Side-chain chemistry at the interface of an antibody and a carrier domain

A protein surface rich in carboxylates is a demanding place to bind, because any acidic group that a partner covers must be compensated for the water it loses. The site considered here, on a carrier domain-containing protein from Paenibacillaceae, posed this problem: its largely helical face set glutamates and aspartates on either side of a leucine, with the amino terminus nearby. The binder was an antibody Fv, and each candidate was made from the best design so far. All structures and binding effects described here were predicted by computation, and none was measured experimentally.

Target sequence: MKPIMETVKETLSAYLSIKPEEIGDEDRLYESLGIDSAAIVSLLLELEQACGVAFDLEELTPEHLASVRSLSLTIQALKDDE

Starting design: VH: QVQLQESGPGLVKPSETLSLTCTVSGFTSETYKVHWVRQAPGKGLEWLGVIYFGDLTGYNTPFTSRLTISVDTSKNQFSLKLSSVTAADTAVYYCARRESGSLLHWGQGTLVTVSS VL: EIVLTQSPDFQSVTPKEKVTITCRASQSISSRLHWYQQKPDQSPKLLIKHASTLESGIPSRFSGSGSGTDFTLTINSLEAEDAATYYCQQSLGFTYTFGQGTKLEIK

Residues were numbered sequentially along each chain, not by an antibody convention. In the starting model, CDR-H2 lay against target Arg69, Ser72, Leu73, Gln76 and the amino terminus. All three heavy-chain loops reached target Asp80, while the light chain met target Glu59, Glu63, Ser70, Leu73 and Asp81.

The first candidate, heavy-chain T57L in CDR-H2, was predicted to bind worse than the start. Thr57 had hydrogen-bonded to target Arg69 through its backbone, and the variant could not be placed reliably on the target. Since leucine offers the same backbone groups, the small, polar threonine may have helped to position them.

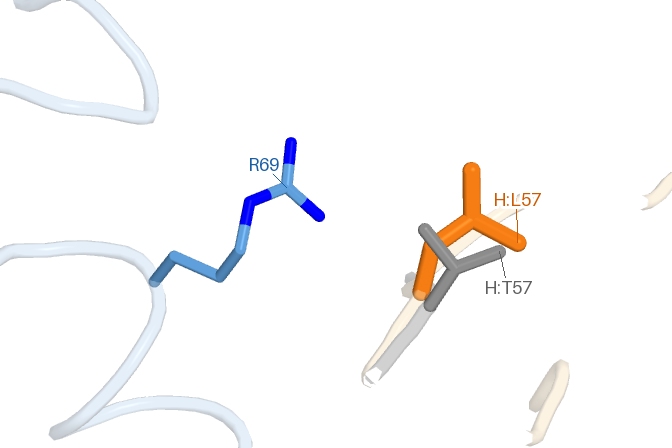
Heavy-chain T57L beside target Arg69, with the old side chain in gray, the new one in orange and the target in blue. Dashes in these pictures mark polar contacts in a single prediction; the discussion ignores those that don't recur across predictions.

Predicted affinity also fell with heavy-chain L56G. Leu56 had rested against target Ser72 and Leu73. No dependable arrangement emerged for the variant, but glycine presumably removed that nonpolar cover and loosened the loop.

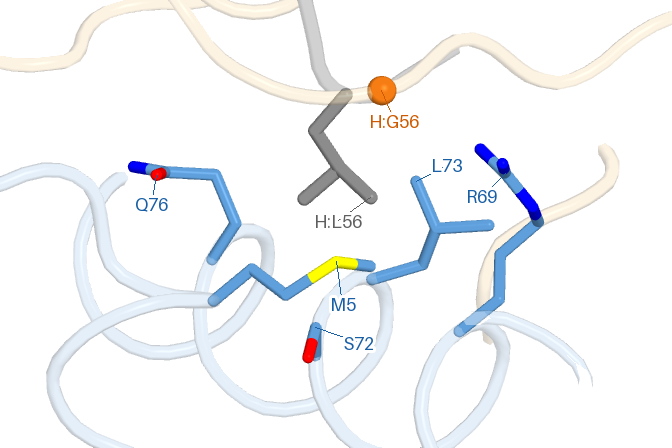
Heavy-chain L56G, laid onto the earlier pose, near target Ser72, Leu73 and Gln76.

Combining heavy-chain Y52R and L56V, both in CDR-H2, weakened predicted binding. Tyr52 had lain against target Leu73 and Gln76 and hydrogen-bonded to Asp80. The new contacts were uncertain, and either the lost ring or the shorter side chain at position 56 could have left target Leu73 less well covered.

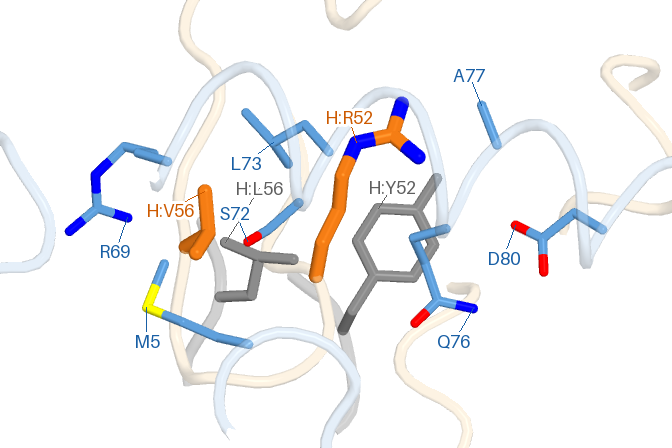
Heavy-chain Y52R and L56V, laid onto the earlier pose, with target Ser72, Leu73, Gln76 and Asp80.

With heavy-chain D55G and T57K, the modelled interface deteriorated. Asp55 had made no lasting target contact, and neither new residue could be located with confidence. Removing a negative charge and adding a positive one near target Arg69 may have been unfavorable.

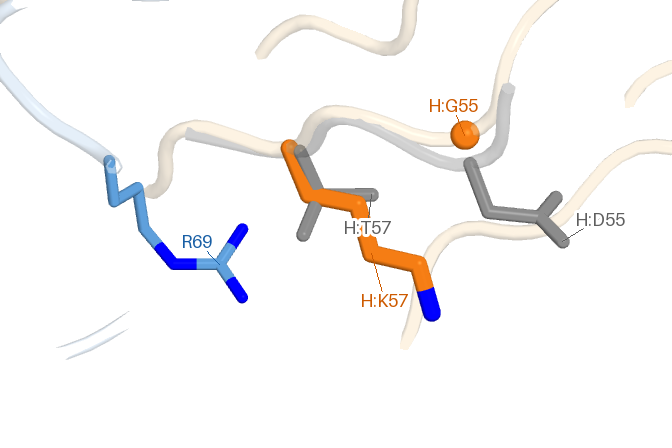
Heavy-chain D55G and T57K, superimposed on the earlier pose, beside target Arg69.

A candidate pairing heavy-chain G58I in CDR-H2 with S100N in CDR-H3 was predicted to bind worse. Gly58 had only grazed target Leu73, while Ser100 had shared a backbone-to-backbone hydrogen bond with target Asp80. Isoleucine might have crowded the helix, but the binding geometry was unresolved and the two effects were inseparable.

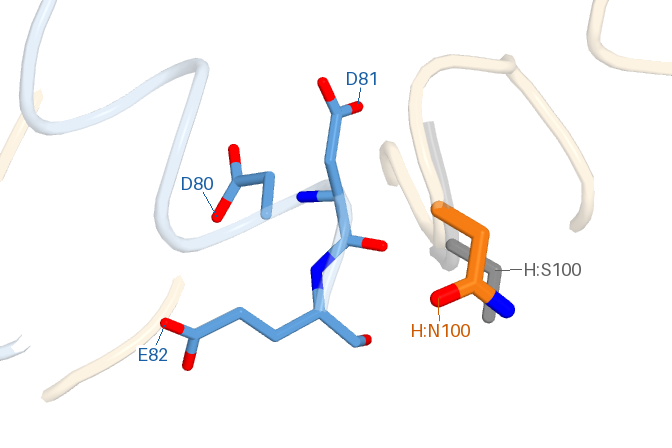
Heavy-chain S100N, superimposed on the earlier pose, with target Asp80, Asp81 and Glu82.

Heavy-chain Y52A lowered predicted affinity, so the starting design remained the best so far. Although the variant gave no trustworthy structure, a methyl group seemed unlikely to replace a ring that had spanned target Leu73 and Gln76 and carried a hydroxyl to Asp80.

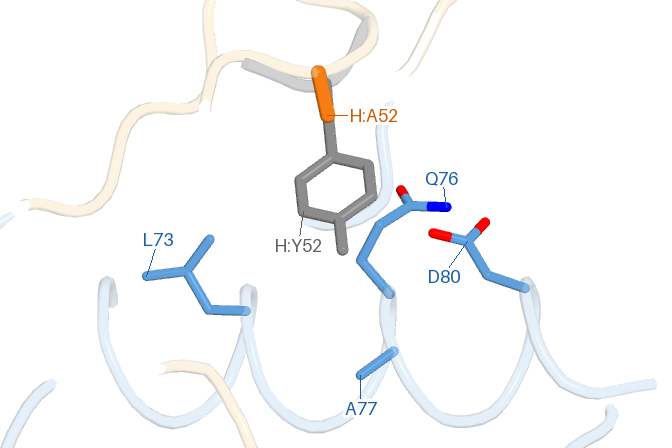
Heavy-chain Y52A facing target Leu73, Gln76, Ala77 and Asp80.

Heavy-chain F53Y, in CDR-H2, made predicted binding far stronger and was carried forward. Phe53 had touched target Met1, Lys2 and Pro3, whereas Tyr53 lay against Pro3 alone, so the contacts did not explain the gain. A hydroxyl may simply have suited the polar backbone of this terminal loop.

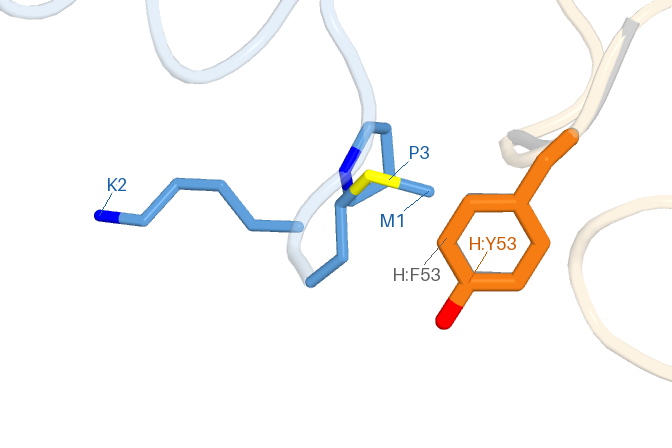
Heavy-chain F53Y beside target Met1, Lys2 and Pro3.

On this new background, heavy-chain Y53W with R98F in CDR-H3 was predicted to bind far worse. Arg98 had formed salt bridges with target Asp80 and Asp81, and had both touched Ala77 and hydrogen-bonded to its backbone. With no reliable placement for the variant, the loss of those bonds and the bulk of tryptophan near target Pro3 were both possible causes.

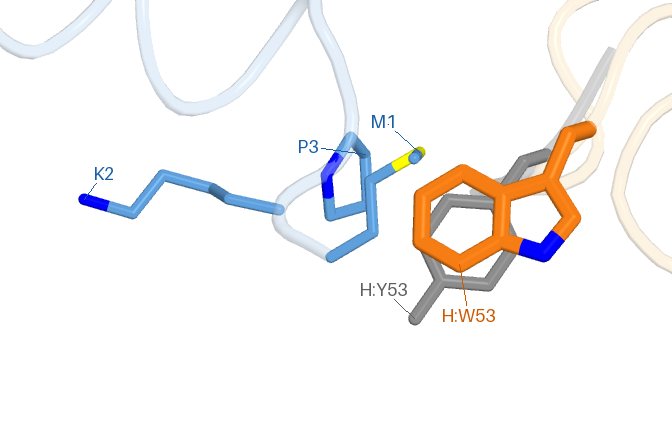
Heavy-chain Y53W beside target Met1, Lys2 and Pro3.

Heavy-chain R98I left predicted affinity about the same and was not retained. Isoleucine gave up the salt bridges and rested against target Asp80, which gained hydrogen bonds from heavy-chain Tyr52 and the Gly101 backbone. These neutral partners apparently made up for the lost charge pairing.

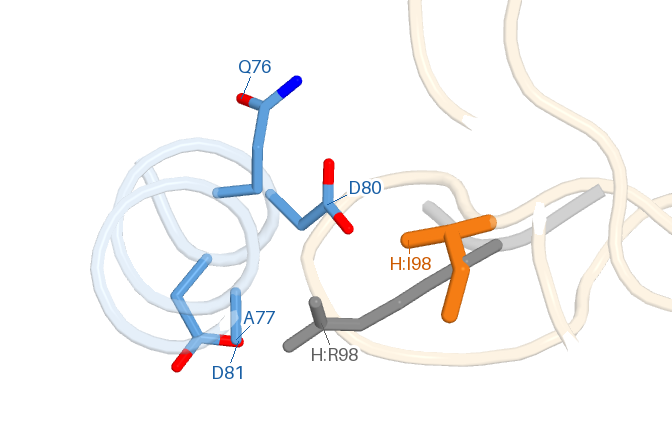
Heavy-chain R98I among target Gln76, Ala77, Asp80 and Asp81.

Predicted affinity fell sharply with heavy-chain Y52H. Histidine kept the contact with target Gln76 and hydrogen-bonded to Asp80, but no longer reached Leu73. Heavy-chain Arg98 also lost its bond to target Ala77, and light-chain Arg32 its packing against target Glu59, suggesting a disturbance beyond the changed residue.

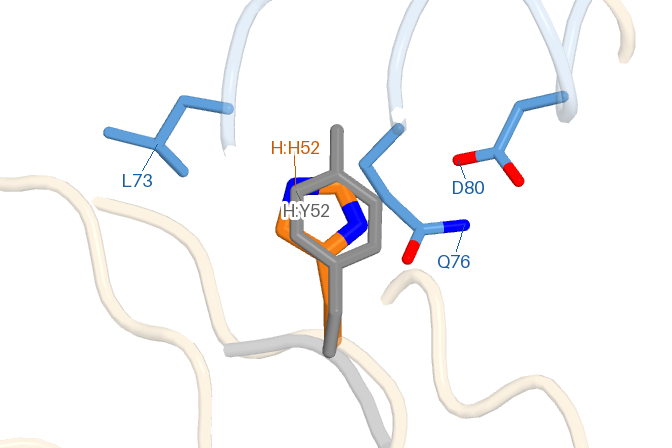
Heavy-chain Y52H facing target Leu73, Gln76 and Asp80.

Heavy-chain K33N, in CDR-H1, improved the modelled interface and joined the best design so far. Lys33 had formed a salt bridge with target Asp80, which asparagine scarcely reached. Heavy-chain Tyr52 now settled against Asp80, although heavy-chain Arg98 lost its bond to target Ala77 and light-chain Phe94 its contact with target His64. The lysine may have cost more in desolvation than its salt bridge returned.

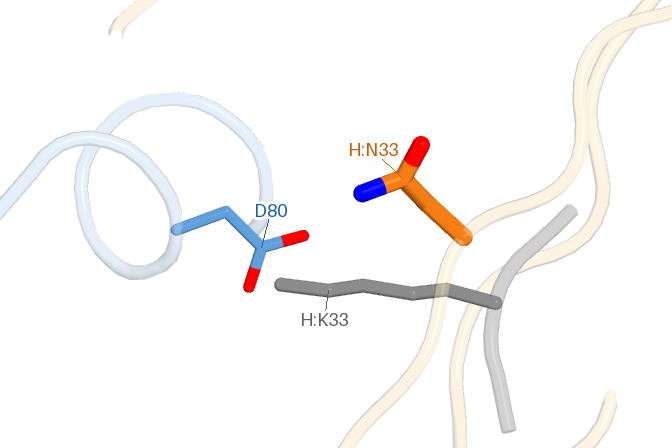
Heavy-chain K33N beside target Asp80.

The next candidate carried heavy-chain Y53F and R98F, and its predicted binding was weaker. Tyr53 had by now acquired a hydrogen bond to the backbone of target Met1, which phenylalanine lost while still touching Met1 and Pro3. At position 98, a salt bridge to target Asp81 gave way to packing against Asp80, and nearby hydrogen bonds rearranged. The earlier F53Y result made the missing hydroxyl a plausible cause.

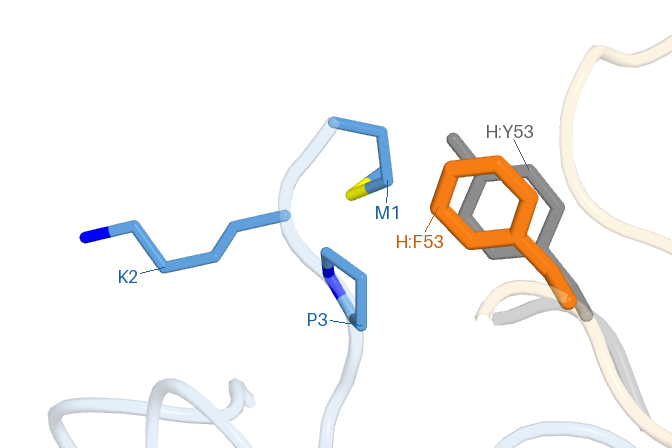
Heavy-chain Y53F beside target Met1, Lys2 and Pro3.

With light-chain R32H in CDR-L1 and F94L in CDR-L3, predicted affinity rose, and both changes were kept. Arg32 had formed salt bridges with target Glu59 and Asp81, whereas histidine lay against Glu59 and hydrogen-bonded to it. Leu94 preserved the contacts with target Glu63, Ser70 and Leu73 and added His64. Either a compact polar partner for the glutamate or a better-fitting aliphatic side chain could have been responsible.

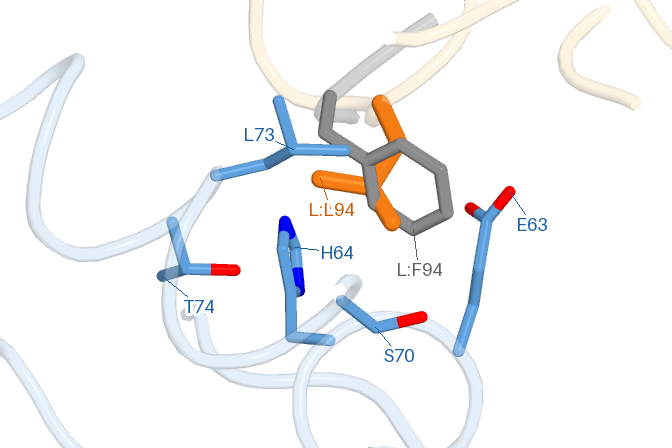
Light-chain F94L among target Glu63, His64, Ser70 and Leu73.

Heavy-chain E30S in CDR-H1, together with light-chain L94F, caused the modelled interface to deteriorate greatly. Glu30 had lain against target Met1 and hydrogen-bonded to its backbone, while serine made no persistent contact. The restored phenylalanine lost target His64. Two separate parts of the interface were thus affected, and their shares of the loss were unknown.

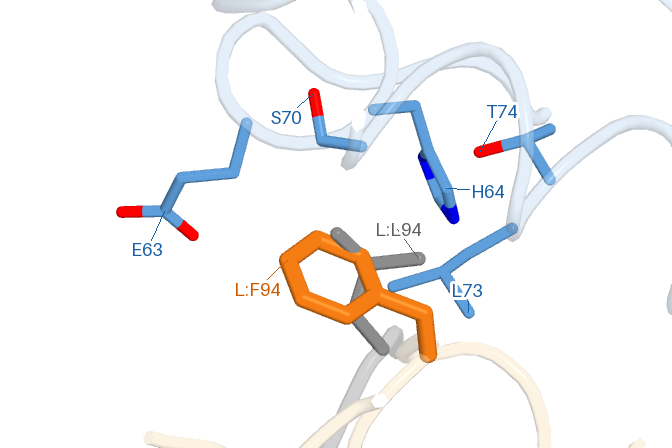
Light-chain L94F among target Glu63, His64, Ser70 and Leu73.

Tried alone, heavy-chain R98F left predicted binding essentially unchanged and was not adopted. Phenylalanine leaned on target Asp80. Target Asp81 lost its salt bridge and its bond to heavy-chain Gly101, but gained a hydrogen bond from light-chain His50, while Gly101 bonded to Asp80 instead. This tolerance pointed to position 53 as the likelier source of both earlier losses involving R98F, although the backgrounds differed.

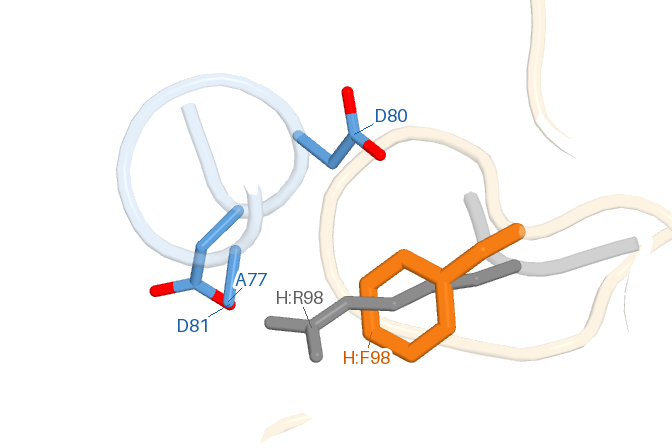
Heavy-chain R98F near target Ala77, Asp80 and Asp81.

Heavy-chain Y52H, repeated on the best design so far, was predicted to bind about as well, and tyrosine stayed. Histidine again kept target Gln76, lost Leu73 and hydrogen-bonded to Asp80, but this time no contacts were lost elsewhere. Its cost therefore seemed to depend on the surrounding residues, which now included heavy-chain Asn33 and light-chain His32 and Leu94.

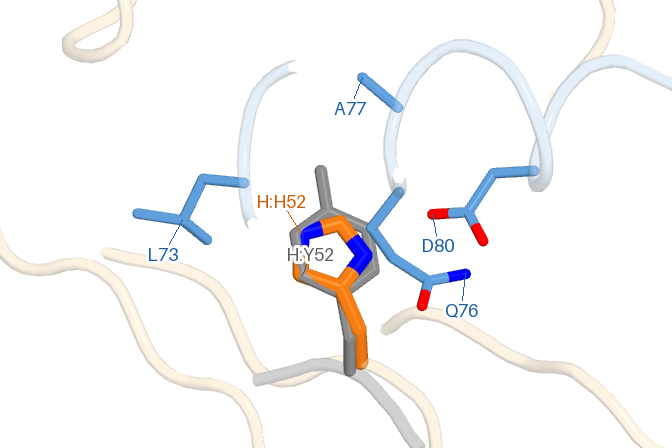
Heavy-chain Y52H with target Leu73, Gln76, Ala77 and Asp80.

For heavy-chain Y52F combined with light-chain T95G in CDR-L3, predicted binding was far weaker. Phenylalanine retained the contacts with target Leu73, Gln76 and Asp80, and glycine lost only a marginal one with Glu63, so local contacts explained little. Elsewhere, heavy-chain Tyr53 lost its packing against target Met1 and heavy-chain Thr57 a hydrogen bond to target Arg69. Either the missing hydroxyl or a more flexible light-chain loop might have shifted the fit.

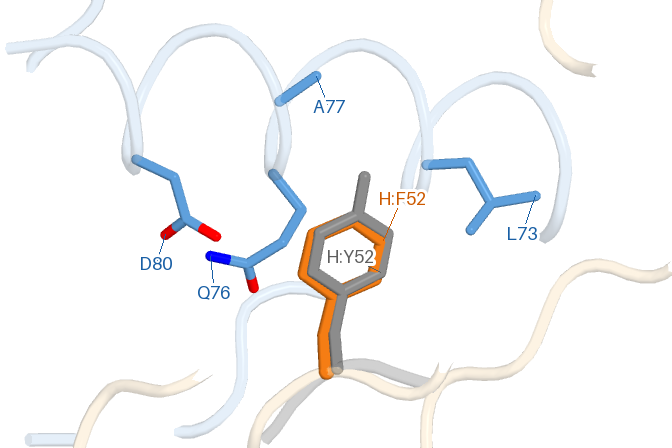
Heavy-chain Y52F with target Leu73, Gln76, Ala77 and Asp80.

The best design overall carried heavy-chain K33N and F53Y with light-chain R32H and F94L. It was predicted to bind far better than the start, and its interface was modelled with confidence.

Final design: VH: QVQLQESGPGLVKPSETLSLTCTVSGFTSETYNVHWVRQAPGKGLEWLGVIYYGDLTGYNTPFTSRLTISVDTSKNQFSLKLSSVTAADTAVYYCARRESGSLLHWGQGTLVTVSS VL: EIVLTQSPDFQSVTPKEKVTITCRASQSISSHLHWYQQKPDQSPKLLIKHASTLESGIPSRFSGSGSGTDFTLTINSLEAEDAATYYCQQSLGLTYTFGQGTKLEIK

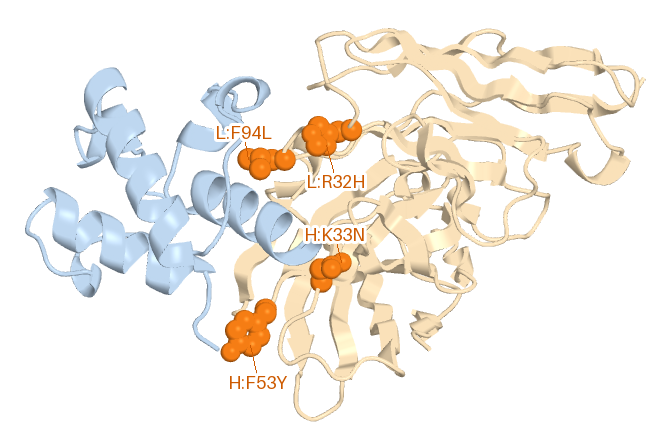
The whole final complex, with the target in pale blue, the binder in pale orange and the side chains that differ from the start as orange spheres.

Taken together, the predictions favored a binder that covered target Leu73 and surrounded it with hydrogen bonds. The cover came from leucines at heavy-chain 56 and light-chain 94 and a polar aromatic ring at heavy-chain 52, where tyrosine was dependable and histidine was tolerated in only one setting. At the target's amino terminus, tyrosine at heavy-chain 53 was the clearest single preference, with heavy-chain Glu30 also engaging Met1. Threonine at heavy-chain 57 suited target Arg69, and light-chain Ser30, His32 and Leu92 gathered around target Glu59.

The acidic surface did not appear to need a positive charge for every carboxylate. Asparagine was preferred to lysine at heavy-chain 33, and arginine, isoleucine and phenylalanine served about equally at heavy-chain 98. The predictions disfavored stripping the side chain from heavy-chain 52 or 56 and placing leucine at 57. On the less direct evidence of paired changes, they also argued against tryptophan at heavy-chain 53, lysine at 57, a shortened residue at 30 and added bulk at 58, and against combining phenylalanine at heavy-chain 52 with glycine at light-chain 95.